Q: The target is the RNA-binding protein Hfq from the Terrabacteria group: MSRMGINIQETFLNLCRREQTRCIVYLVNGVQLRGVITGFDNFTILLEDENRQQIVYKHAVTTVQPMRRLPDVFTSDEEGAAPRSAEPLETALERE

The starting antibody Fv, numbered sequentially along each chain, is: VH: EVQLVESGGGLVQPKGSLKLSCAASGFTSSLWILNWVRQAPGKGLEWVARIDNAMDNYVTYYADSVKDRFTISRDDSQSMLYLQMNNLKTEDTAMYYCVRGEFTYWGQGTSVTVSS VL: DIQMTQSPASLSASVGETVTITCRASGNIKSYLAWFQQKQGKSPQLLVYNSNILEDGVPSRFSGSGSGTQYSLKINSLQPEDFGSYYCQHDYDIPYTFGGGTKLEIK

Predicted structure:
């Protein structure tokens, strides 16, 4: 975790939720769940696809993979608003 | 199944006003970004406005062509999206579509004609 | 604002041919690009998002490619149901903009 109190899990999941990008959620048992993350809390992820809603328990998750790279927020405290046109998230993630 | 149904279109004179509605069903609409997109007769597509959900404070965004004349809003308790259109111009004549945030689901559209 | 320049504006082709439609963005959109199909009298339908990912249910004869400012939609082995209008769109930043469209007609 960075000195500025950035929670990588919370920040990453919140970007997925705000961007409403399609994700693949990989479970420990090898199952892959596809959908849009529409909410989450400390223990769960709310995943929506077509006519299906489901709660996914984080302890069963190995990976959350958005289908495109997210905006860069690890160098800024700014959240919300439409996709940014500068300093995308992929640049920050590549330095880690 | 996901459905978006627009209504409220019609014929209106220049400088008039009209309010469009979109009824959402088949998904938890209150969790989603919602958009209006329009298409003038025989022309291409133009994004008009976006409204975020409550978790993102219902922040709104507008195309420059409609800014200060159009107001996007939503009523999550009724699963409704709205577009208040004021000071209408002939170039606002179009089919208006309600569109879910990732642009996967589109309504059938409601027609707005602005002419004297 | 980022403008999308789509070409050609119209295209005539026969069933079984392969066609390519292109879009150029006035600035780098980082593959935040979608392709839509619109049949006469119908709403647009999403075909491709993030430049190269097919929406579920879209036939594999459609493919998207490109990066930066240059993007393409390729339709292999055209079928009768593929005729209609095609639009690109970026969602990189506000305002979202669409290309001017390509009308694909039977030769």
């Amino acid at each position: 975790m960075s000195r500025m109190g950035i929670n990588i899990q919370e920040t990453f999941l919140n970007l997925c939720r705000r961007e409403q990008t399609r994700c693949i959620v990989y479970l420990v048992n090898g199952v892959q769940l596809r959908g849009v993350i529409t909410g989450f809390d400390n223990f769960t992820i709310l995943l929506e696809d077509e006519n299906r809603q489901q709660i996914v328990y984080k302890h069963a998750v190995t990976t959350v993979q958005p289908m495109r790279r997210l905006p860069d927020v690890f160098t800024s405290d700014e959240e919300g608003a439409a996709p940014r046109s500068a300093e995308p998230l992929e640049t920050a993630l590549e330095r880690e | 199944e996901v459905q978006l149904v627009e209504s409220g279109g019609g014929l209106v004179q220049p400088k008039g006003s009209l309010k469009l509605s979109c009824a959402a069903s088949g998904f938890t609409s209150s969790l989603w970004i919602l958009n209006w997109v329009r298409q003038a007769p025989g022309k291409g597509l133009e994004w008009v406005a976006r409204i975020d959900n409550a978790m993102d404070n219902y922040v709104t965004y507008y195309a420059d062509s409609v800014k200060d004349r159009f107001t996007i809003s939503r009523d999550d308790s009724q699963s409704m999206l709205y577009l208040q259109m004021n000071n209408l111009k002939t170039e606002d004549t179009a089919m208006y579509y309600c569109v879910r945030g990732e642009f996967t689901y589109w309504g059938q559209g409601t027609s707005v004609t602005v002419s004297s | 604002d980022i403008q999308m320049t789509q070409s050609p504006a119209s295209l005539s082709a026969s069933v079984g041919e392969t066609v390519t439609i292109t879009c150029r963005a006035s600035g780098n959109i980082k593959s935040y690009l979608a392709w839509f199909q619109q049949k006469q009298g119908k709403s647009p339908q999403l075909l491709v998002y993030n430049s190269n990912i097919l929406e579920d249910g879209v036939p594999s004869r459609f493919s998207g490619s490109g990066s930066g400012t240059q993007y393409s939609l390729k339709i292999n082995s055209l079928q009768p149901e593929d005729f209609g209008s095609y639009y690109c769109q970026h969602d990189y930043d506000i305002p979202y903009t669409f290309g001017g469209g390509t009308k694909l007609e039977i030769k």

A: All structures and outcomes here are computed predictions, not measurements.

Q: Round one tries heavy W32A+E102D with light N50Q. What happens?

A: Heavy W32 in CDR-H1 lies against target Q20, V36, T38 and E48, hydrogen-bonding to E48. Heavy E102 in CDR-H3 grazes target Q20 and R22, while light N50 in CDR-L2 meets target R68 and the M67 backbone. The variant scores far below the start, with no reliable binding arrangement. Removing the large ring plausibly costs packing, though the mutations cannot be separated.

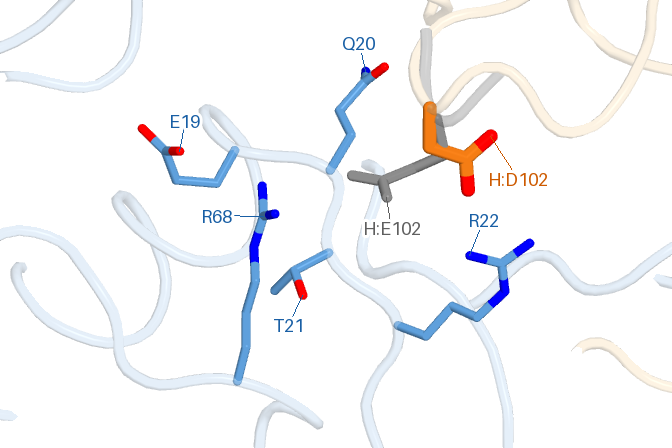
Heavy E102D is overlaid on the earlier pose near target Q20, R22 and R68, with the old side chain gray, the new orange and target residues blue. Only one of the repeated predictions is pictured each time, with dashes for its possible hydrogen bonds; the text goes by what most predictions agree on, which may be fewer bonds.

Q: What about heavy W32F+E102Y with light Y92G?

A: Besides the same heavy positions, this changes light Y92, which rests against target S85 from CDR-L3. It ranks far lower. The complex is too uncertain to reveal why.

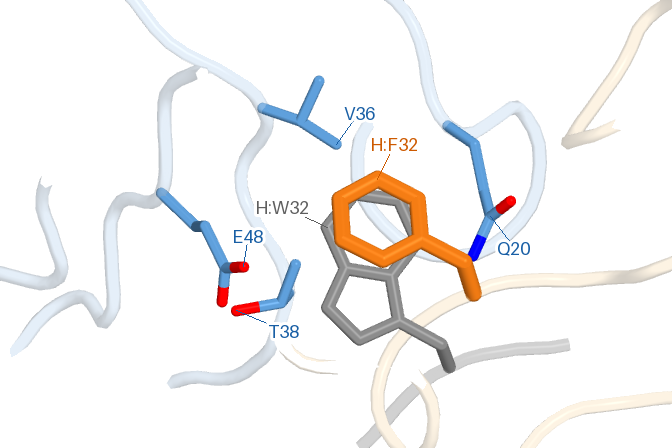
Heavy W32F is shown with target Q20, V36, T38 and E48.

Q: And heavy W32F with light D93G?

A: Light D93 in CDR-L3 only brushes target P83. The pair is predicted to be strongly deleterious, again without a dependable pose. Losing the tryptophan's bond to target E48 might matter, but glycine could also loosen the light-chain loop.

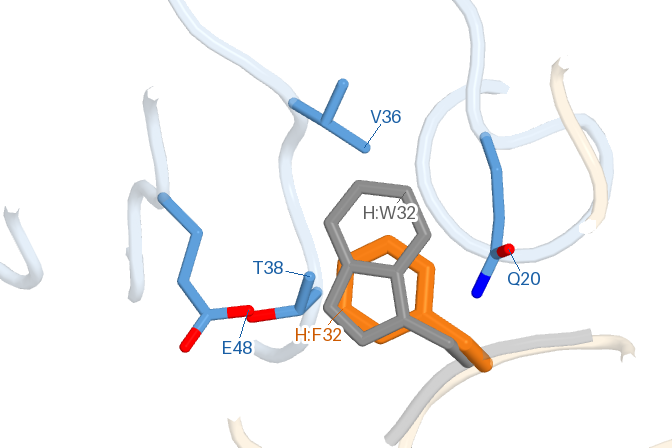
Heavy W32F is overlaid on the earlier pose beside target Q20, V36, T38 and E48.

Q: How does heavy W32F+I33W with light I94V fare?

A: Heavy I33 in CDR-H1 touches target Q20 and bonds to it through its backbone. Light I94 in CDR-L3 contacts target A82. This scores far below the start, and no trustworthy contacts emerge to explain it.

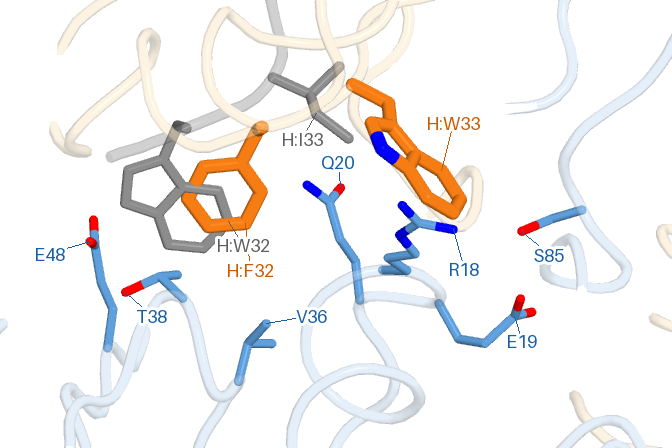
Heavy W32F+I33W appears with target R18, Q20, V36, T38 and E48.

Q: Next comes heavy L31H with light Y49E+Y96Q.

A: Heavy L31 in CDR-H1 leans on target T38 and makes a backbone bond to Q20. Light framework Y49 lies against target R22, and light Y96 skims P83. The combination is expected to hurt. Histidine loses the T38 contact, and although light E49 pairs with target R22, the antibody repositions and drops hydrogen bonds to target E48, Q53 and R22. Those losses may outweigh the gains.

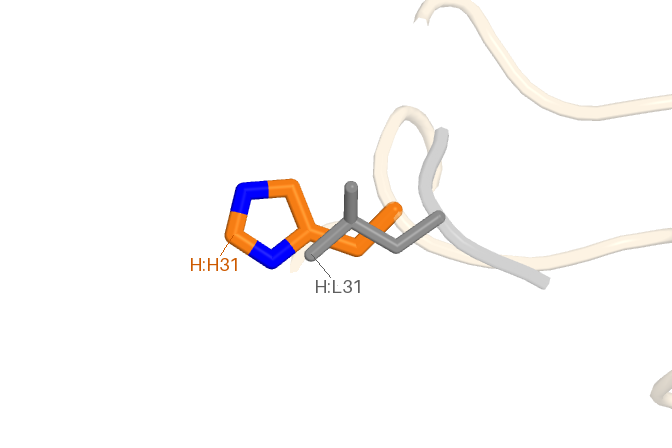
Heavy L31H is shown with the old binder overlaid on the new pose and no target residue close enough to draw.

Q: What does heavy W32F+I33W+G101S do?

A: It joins round four's CDR-H1 mutations to one at heavy G101, a CDR-H3 residue with no consistent target contact. It ranks higher and becomes the current lead. Heavy F32 keeps the tryptophan's packing without its hydrogen bond, heavy W33 bonds to the target R18 backbone, and heavy S101 bonds to target Q20. Heavy E102 also gains a salt bridge to target R68. Serine may stabilize this arrangement around Q20, but the comparison with round four also differs by light I94V.

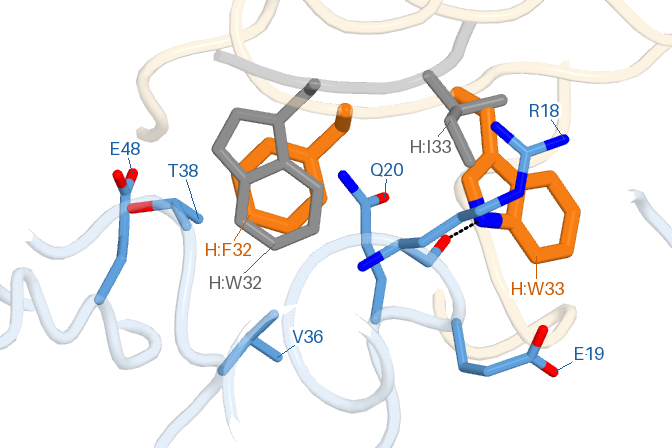
Heavy W32F+I33W is shown with target R18, Q20, V36, T38 and E48.

Q: From that lead, what about heavy T104Y with light D91W?

A: Heavy T104 in CDR-H3 touches target R22, and light D91 in CDR-L3 forms a salt bridge with target R68. The pair is expected to hurt badly. Tyrosine finds no lasting contact, tryptophan meets R68 without balancing its charge, and the antibody moves, breaking heavy E102's bridge to R68 too. Lost charge pairing and added bulk are both plausible causes.

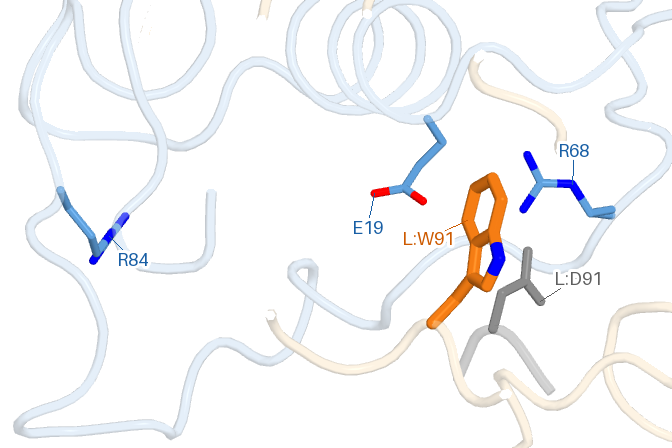
Light D91W appears with target E19, R68 and R84.

Q: And heavy M55Y with light Y32D+I94Y?

A: Heavy M55 in CDR-H2 rests against target R17. Light Y32 in CDR-L1 contacts target R68, R84 and the R69 backbone, and light I94 now touches target S85. The set is predicted to be neutral, so the lead stays. Heavy Y55 keeps the R17 contact, light Y94 makes none consistently, and light D32 forms a salt bridge with R68, perhaps offsetting the lost ring.

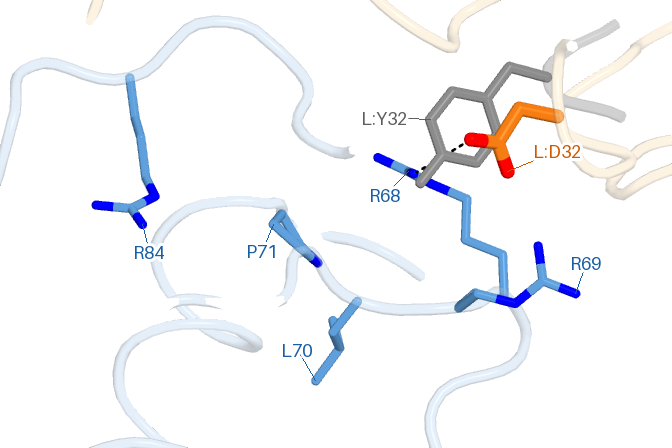
Light Y32D is shown beside target R68, R69, L70, P71 and R84.

Q: What follows from heavy E102L with light Y92G?

A: Heavy E102 now touches target Q20, hydrogen-bonds to T21 and forms salt bridges with R22 and R68. Light Y92 only grazes target R84. The variant scores above the current lead and replaces it. Leucine nestles against target T21 and R68, light G92 brushes R68, and light D91 adds a backbone bond to it. Nonpolar packing may suit the arginine's long stem while D91 balances its charge, though glycine could contribute by freeing the loop.

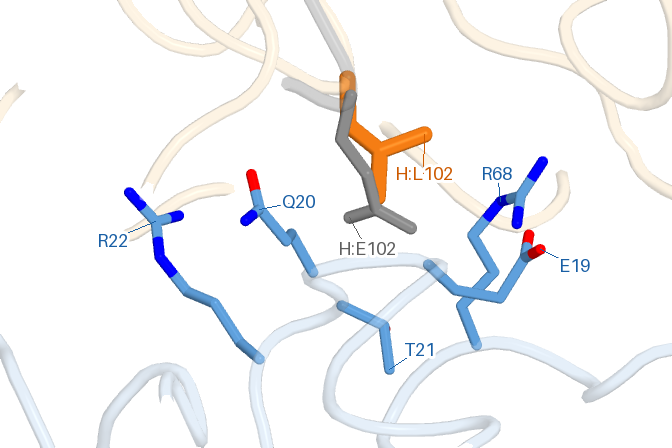
Heavy E102L appears with target Q20, T21, R22 and R68.

Q: How about heavy D56P+L102D with light K30G?

A: Heavy D56 in CDR-H2 forms salt bridges with target R17 and R18, heavy L102 contacts target T21 and R68, and light K30 in CDR-L1 skims target R69. This ranks far lower, with no credible pose. Removing both an acidic partner and the leucine's packing may be responsible.

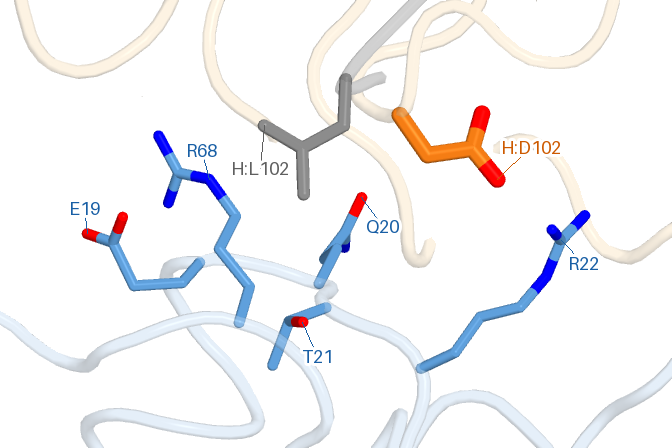
Heavy L102D is overlaid on the earlier pose near target T21, R22 and R68.

Q: What of heavy L31N+F32L with light Y32F?

A: Heavy L31 and F32 cover the target patch around T38. Light Y32 lies along target R68 and R69, bonding to the R69 and L70 backbones. The mutations are predicted to be strongly deleterious, leaving the placement uncertain. They may weaken both sites at once, since the heavy patch loses its ring and the light tyrosine its hydroxyl.

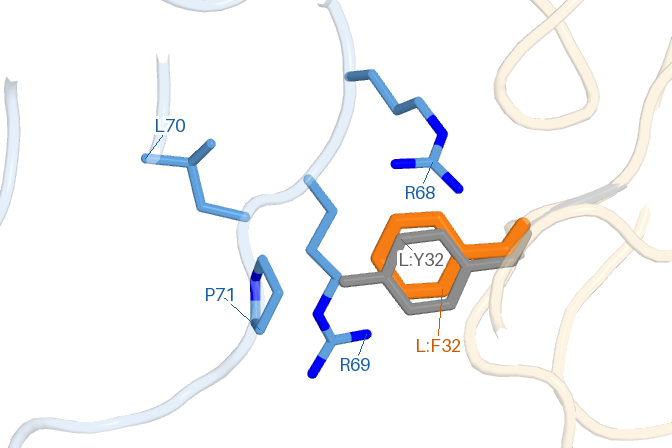
Light Y32F is overlaid on the earlier pose with target R68, R69, L70 and P71.

Q: And heavy L34K with light D93G?

A: Neither heavy L34 in CDR-H1 nor light D93 holds a contact with the target. The variant scores about level with the current lead and is not kept. Both replacements also stay out of contact, which probably explains the tolerance.

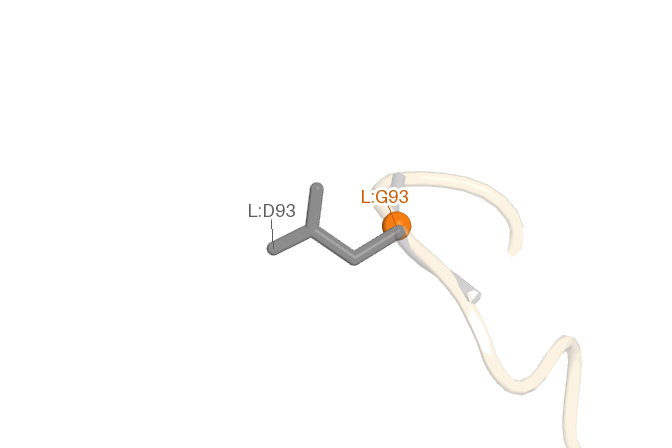
Light D93G is shown with no target residue close enough to draw.

Q: What happens with heavy L34K+N53T+T104I?

A: Alongside the noncontacting L34, heavy N53 in CDR-H2 grazes target R17 and Q20, and heavy T104 now just brushes target R22. The set is predicted to be beneficial and becomes the current lead. Heavy K34 makes no contact and T53 only skims Q20, but I104 settles against R22. Light D56 gains a salt bridge to target R34. Isoleucine against the arginine's stem is a plausible contributor, though no variant isolates it.

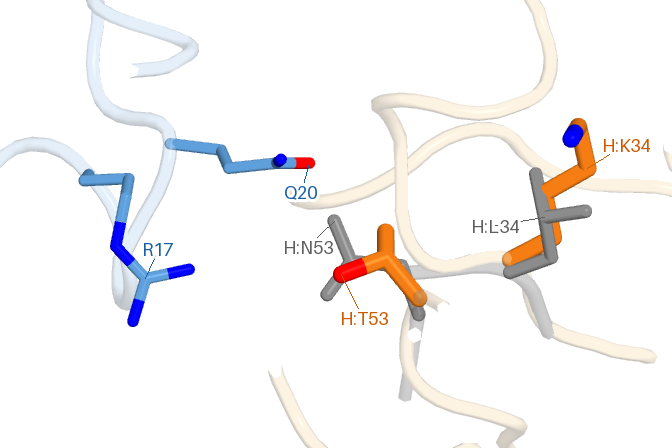
Heavy N53T+L34K is shown with target R17 and Q20.

Q: Next is heavy M55Y with light Y49E.

A: Heavy M55 still meets target R17, while light Y49 now rests against target M67 and R68. The pair ranks about the same, leaving the lead unchanged. Heavy Y55 preserves the R17 contact. Light E49 bridges to target R22, but the old packing and light D56's bridge to target R34 disappear, suggesting an even trade.

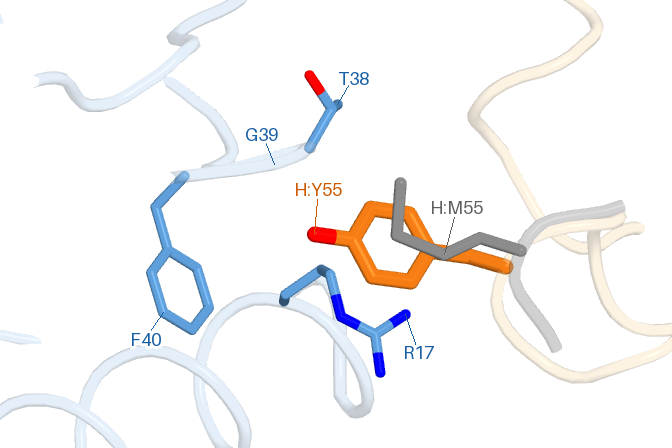
Heavy M55Y appears with target R17, T38, G39 and F40.

Q: What about heavy S101G+Y105M with light Y32W?

A: In CDR-H3, heavy S101 hydrogen-bonds to target Q20 and heavy Y105 to target E50. Light Y32 bonds to the target R69 and L70 backbones. The variant scores far below the current lead. Tryptophan spreads across target R68 through P71, but the bonds from these side chains to Q20, E50 and L70 vanish, as do salt bridges to target R18 and R34. Broader packing apparently cannot make up for them.

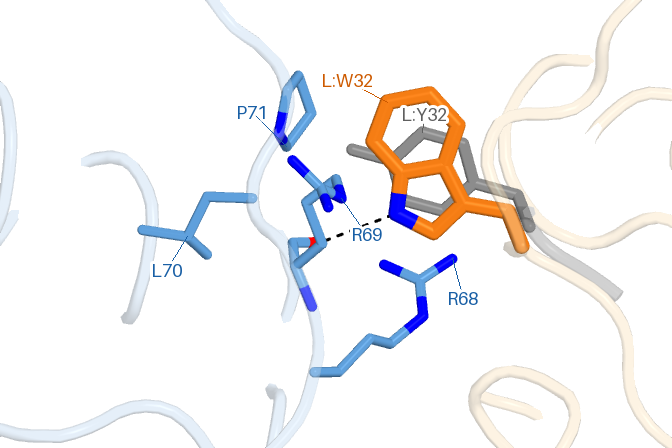
Light Y32W is shown with target R68, R69, L70 and P71.

Q: How does heavy L31I+L102I fare?

A: These leucines contact target T38 and target T21 and R68, respectively. Exchanging them is expected to hurt considerably. Heavy I31 keeps its contacts, but heavy I102 only grazes target E19, Q20 and R68, and heavy T28 loses a bond to target E48. Branching nearer the backbone may fit poorly at either position.

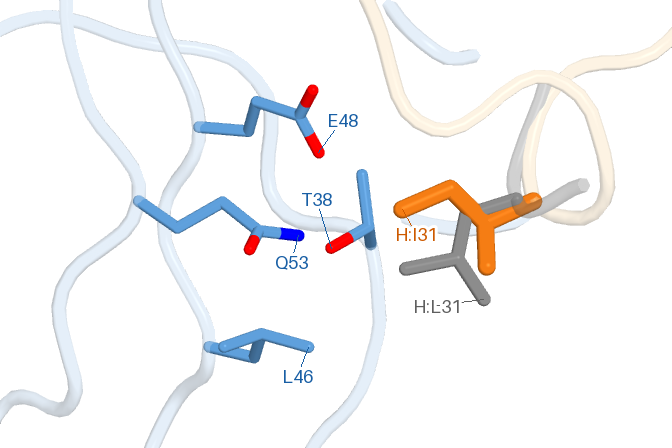
Heavy L31I appears with target T38, L46, E48 and Q53.

Q: And heavy F32Y+L102F?

A: Heavy F32 lies against target Q20, V36, T38 and E48, and heavy L102 against target T21 and R68. The result ranks far lower. Tyrosine keeps the packing and adds a bond to E48, while phenylalanine contacts E19 and R68 but leaves T21. Light D56 loses its bridge to target R34. The ring at heavy 102 may fit poorly, though these modest changes do not fully explain the drop.

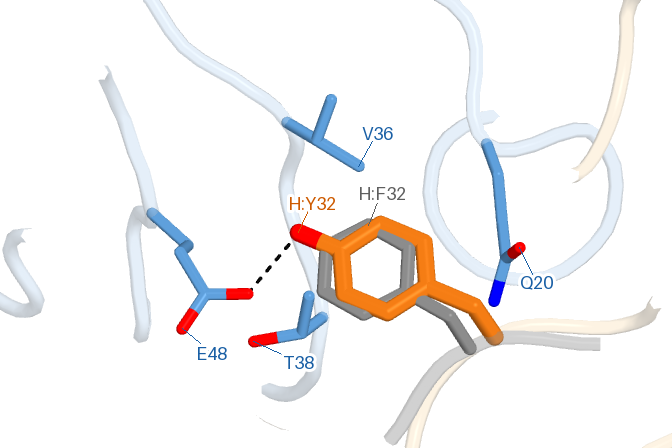
Heavy F32Y is shown with target Q20, V36, T38 and E48.

Q: Which design comes out best?

A: Round thirteen's, carrying heavy W32F+I33W+L34K+N53T+G101S+E102L+T104I and light Y92G. It scores far above the start, with a confidently predicted interface.

Its sequence is: VH: EVQLVESGGGLVQPKGSLKLSCAASGFTSSLFWKNWVRQAPGKGLEWVARIDTAMDNYVTYYADSVKDRFTISRDDSQSMLYLQMNNLKTEDTAMYYCVRSLFIYWGQGTSVTVSS VL: DIQMTQSPASLSASVGETVTITCRASGNIKSYLAWFQQKQGKSPQLLVYNSNILEDGVPSRFSGSGSGTQYSLKINSLQPEDFGSYYCQHDGDIPYTFGGGTKLEIK

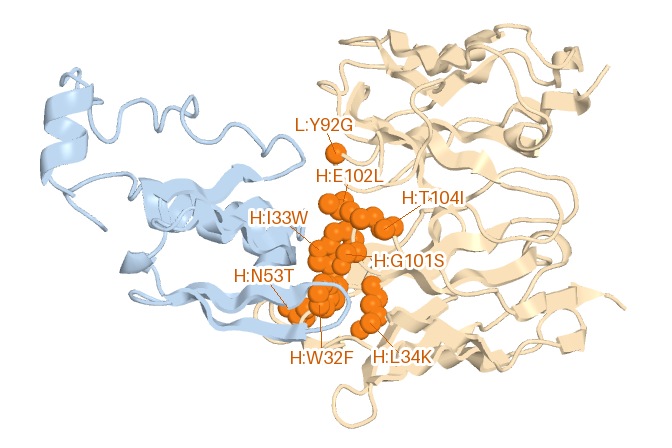
The final complex shows the target in pale blue and the binder in pale orange, with side chains that differ from the start as orange spheres.

Q: What does this target want from a binder?

A: The predictions favor leucine at heavy 31 and phenylalanine at heavy 32 over the target's V36 and T38 patch, together with heavy W33 and S101 holding target Q20. That combination matters, since F32 also appears in poorly ranked variants. Heavy T28 and Y105 supply hydrogen bonds to target E48, Q53 and E50.

The target's arginines appear to suit acids paired with nonpolar packing. Heavy D56 meets target R17 and R18, with methionine or tyrosine at heavy 55 alongside. Light E55 and heavy I104 meet target R22, light D56 meets R34, and light D91 and heavy L102 meet R68. Light Y32 bonds to the neighboring target backbone, although aspartate there is tolerated in one combination.

The predictions discourage small or aliphatic residues at heavy 32, replacing the leucines at heavy 31 and 102, large rings at heavy 104 and light 91, and removing the acids or hydroxyls that make these contacts. Every variant changes several residues, so these preferences remain inferences from combinations.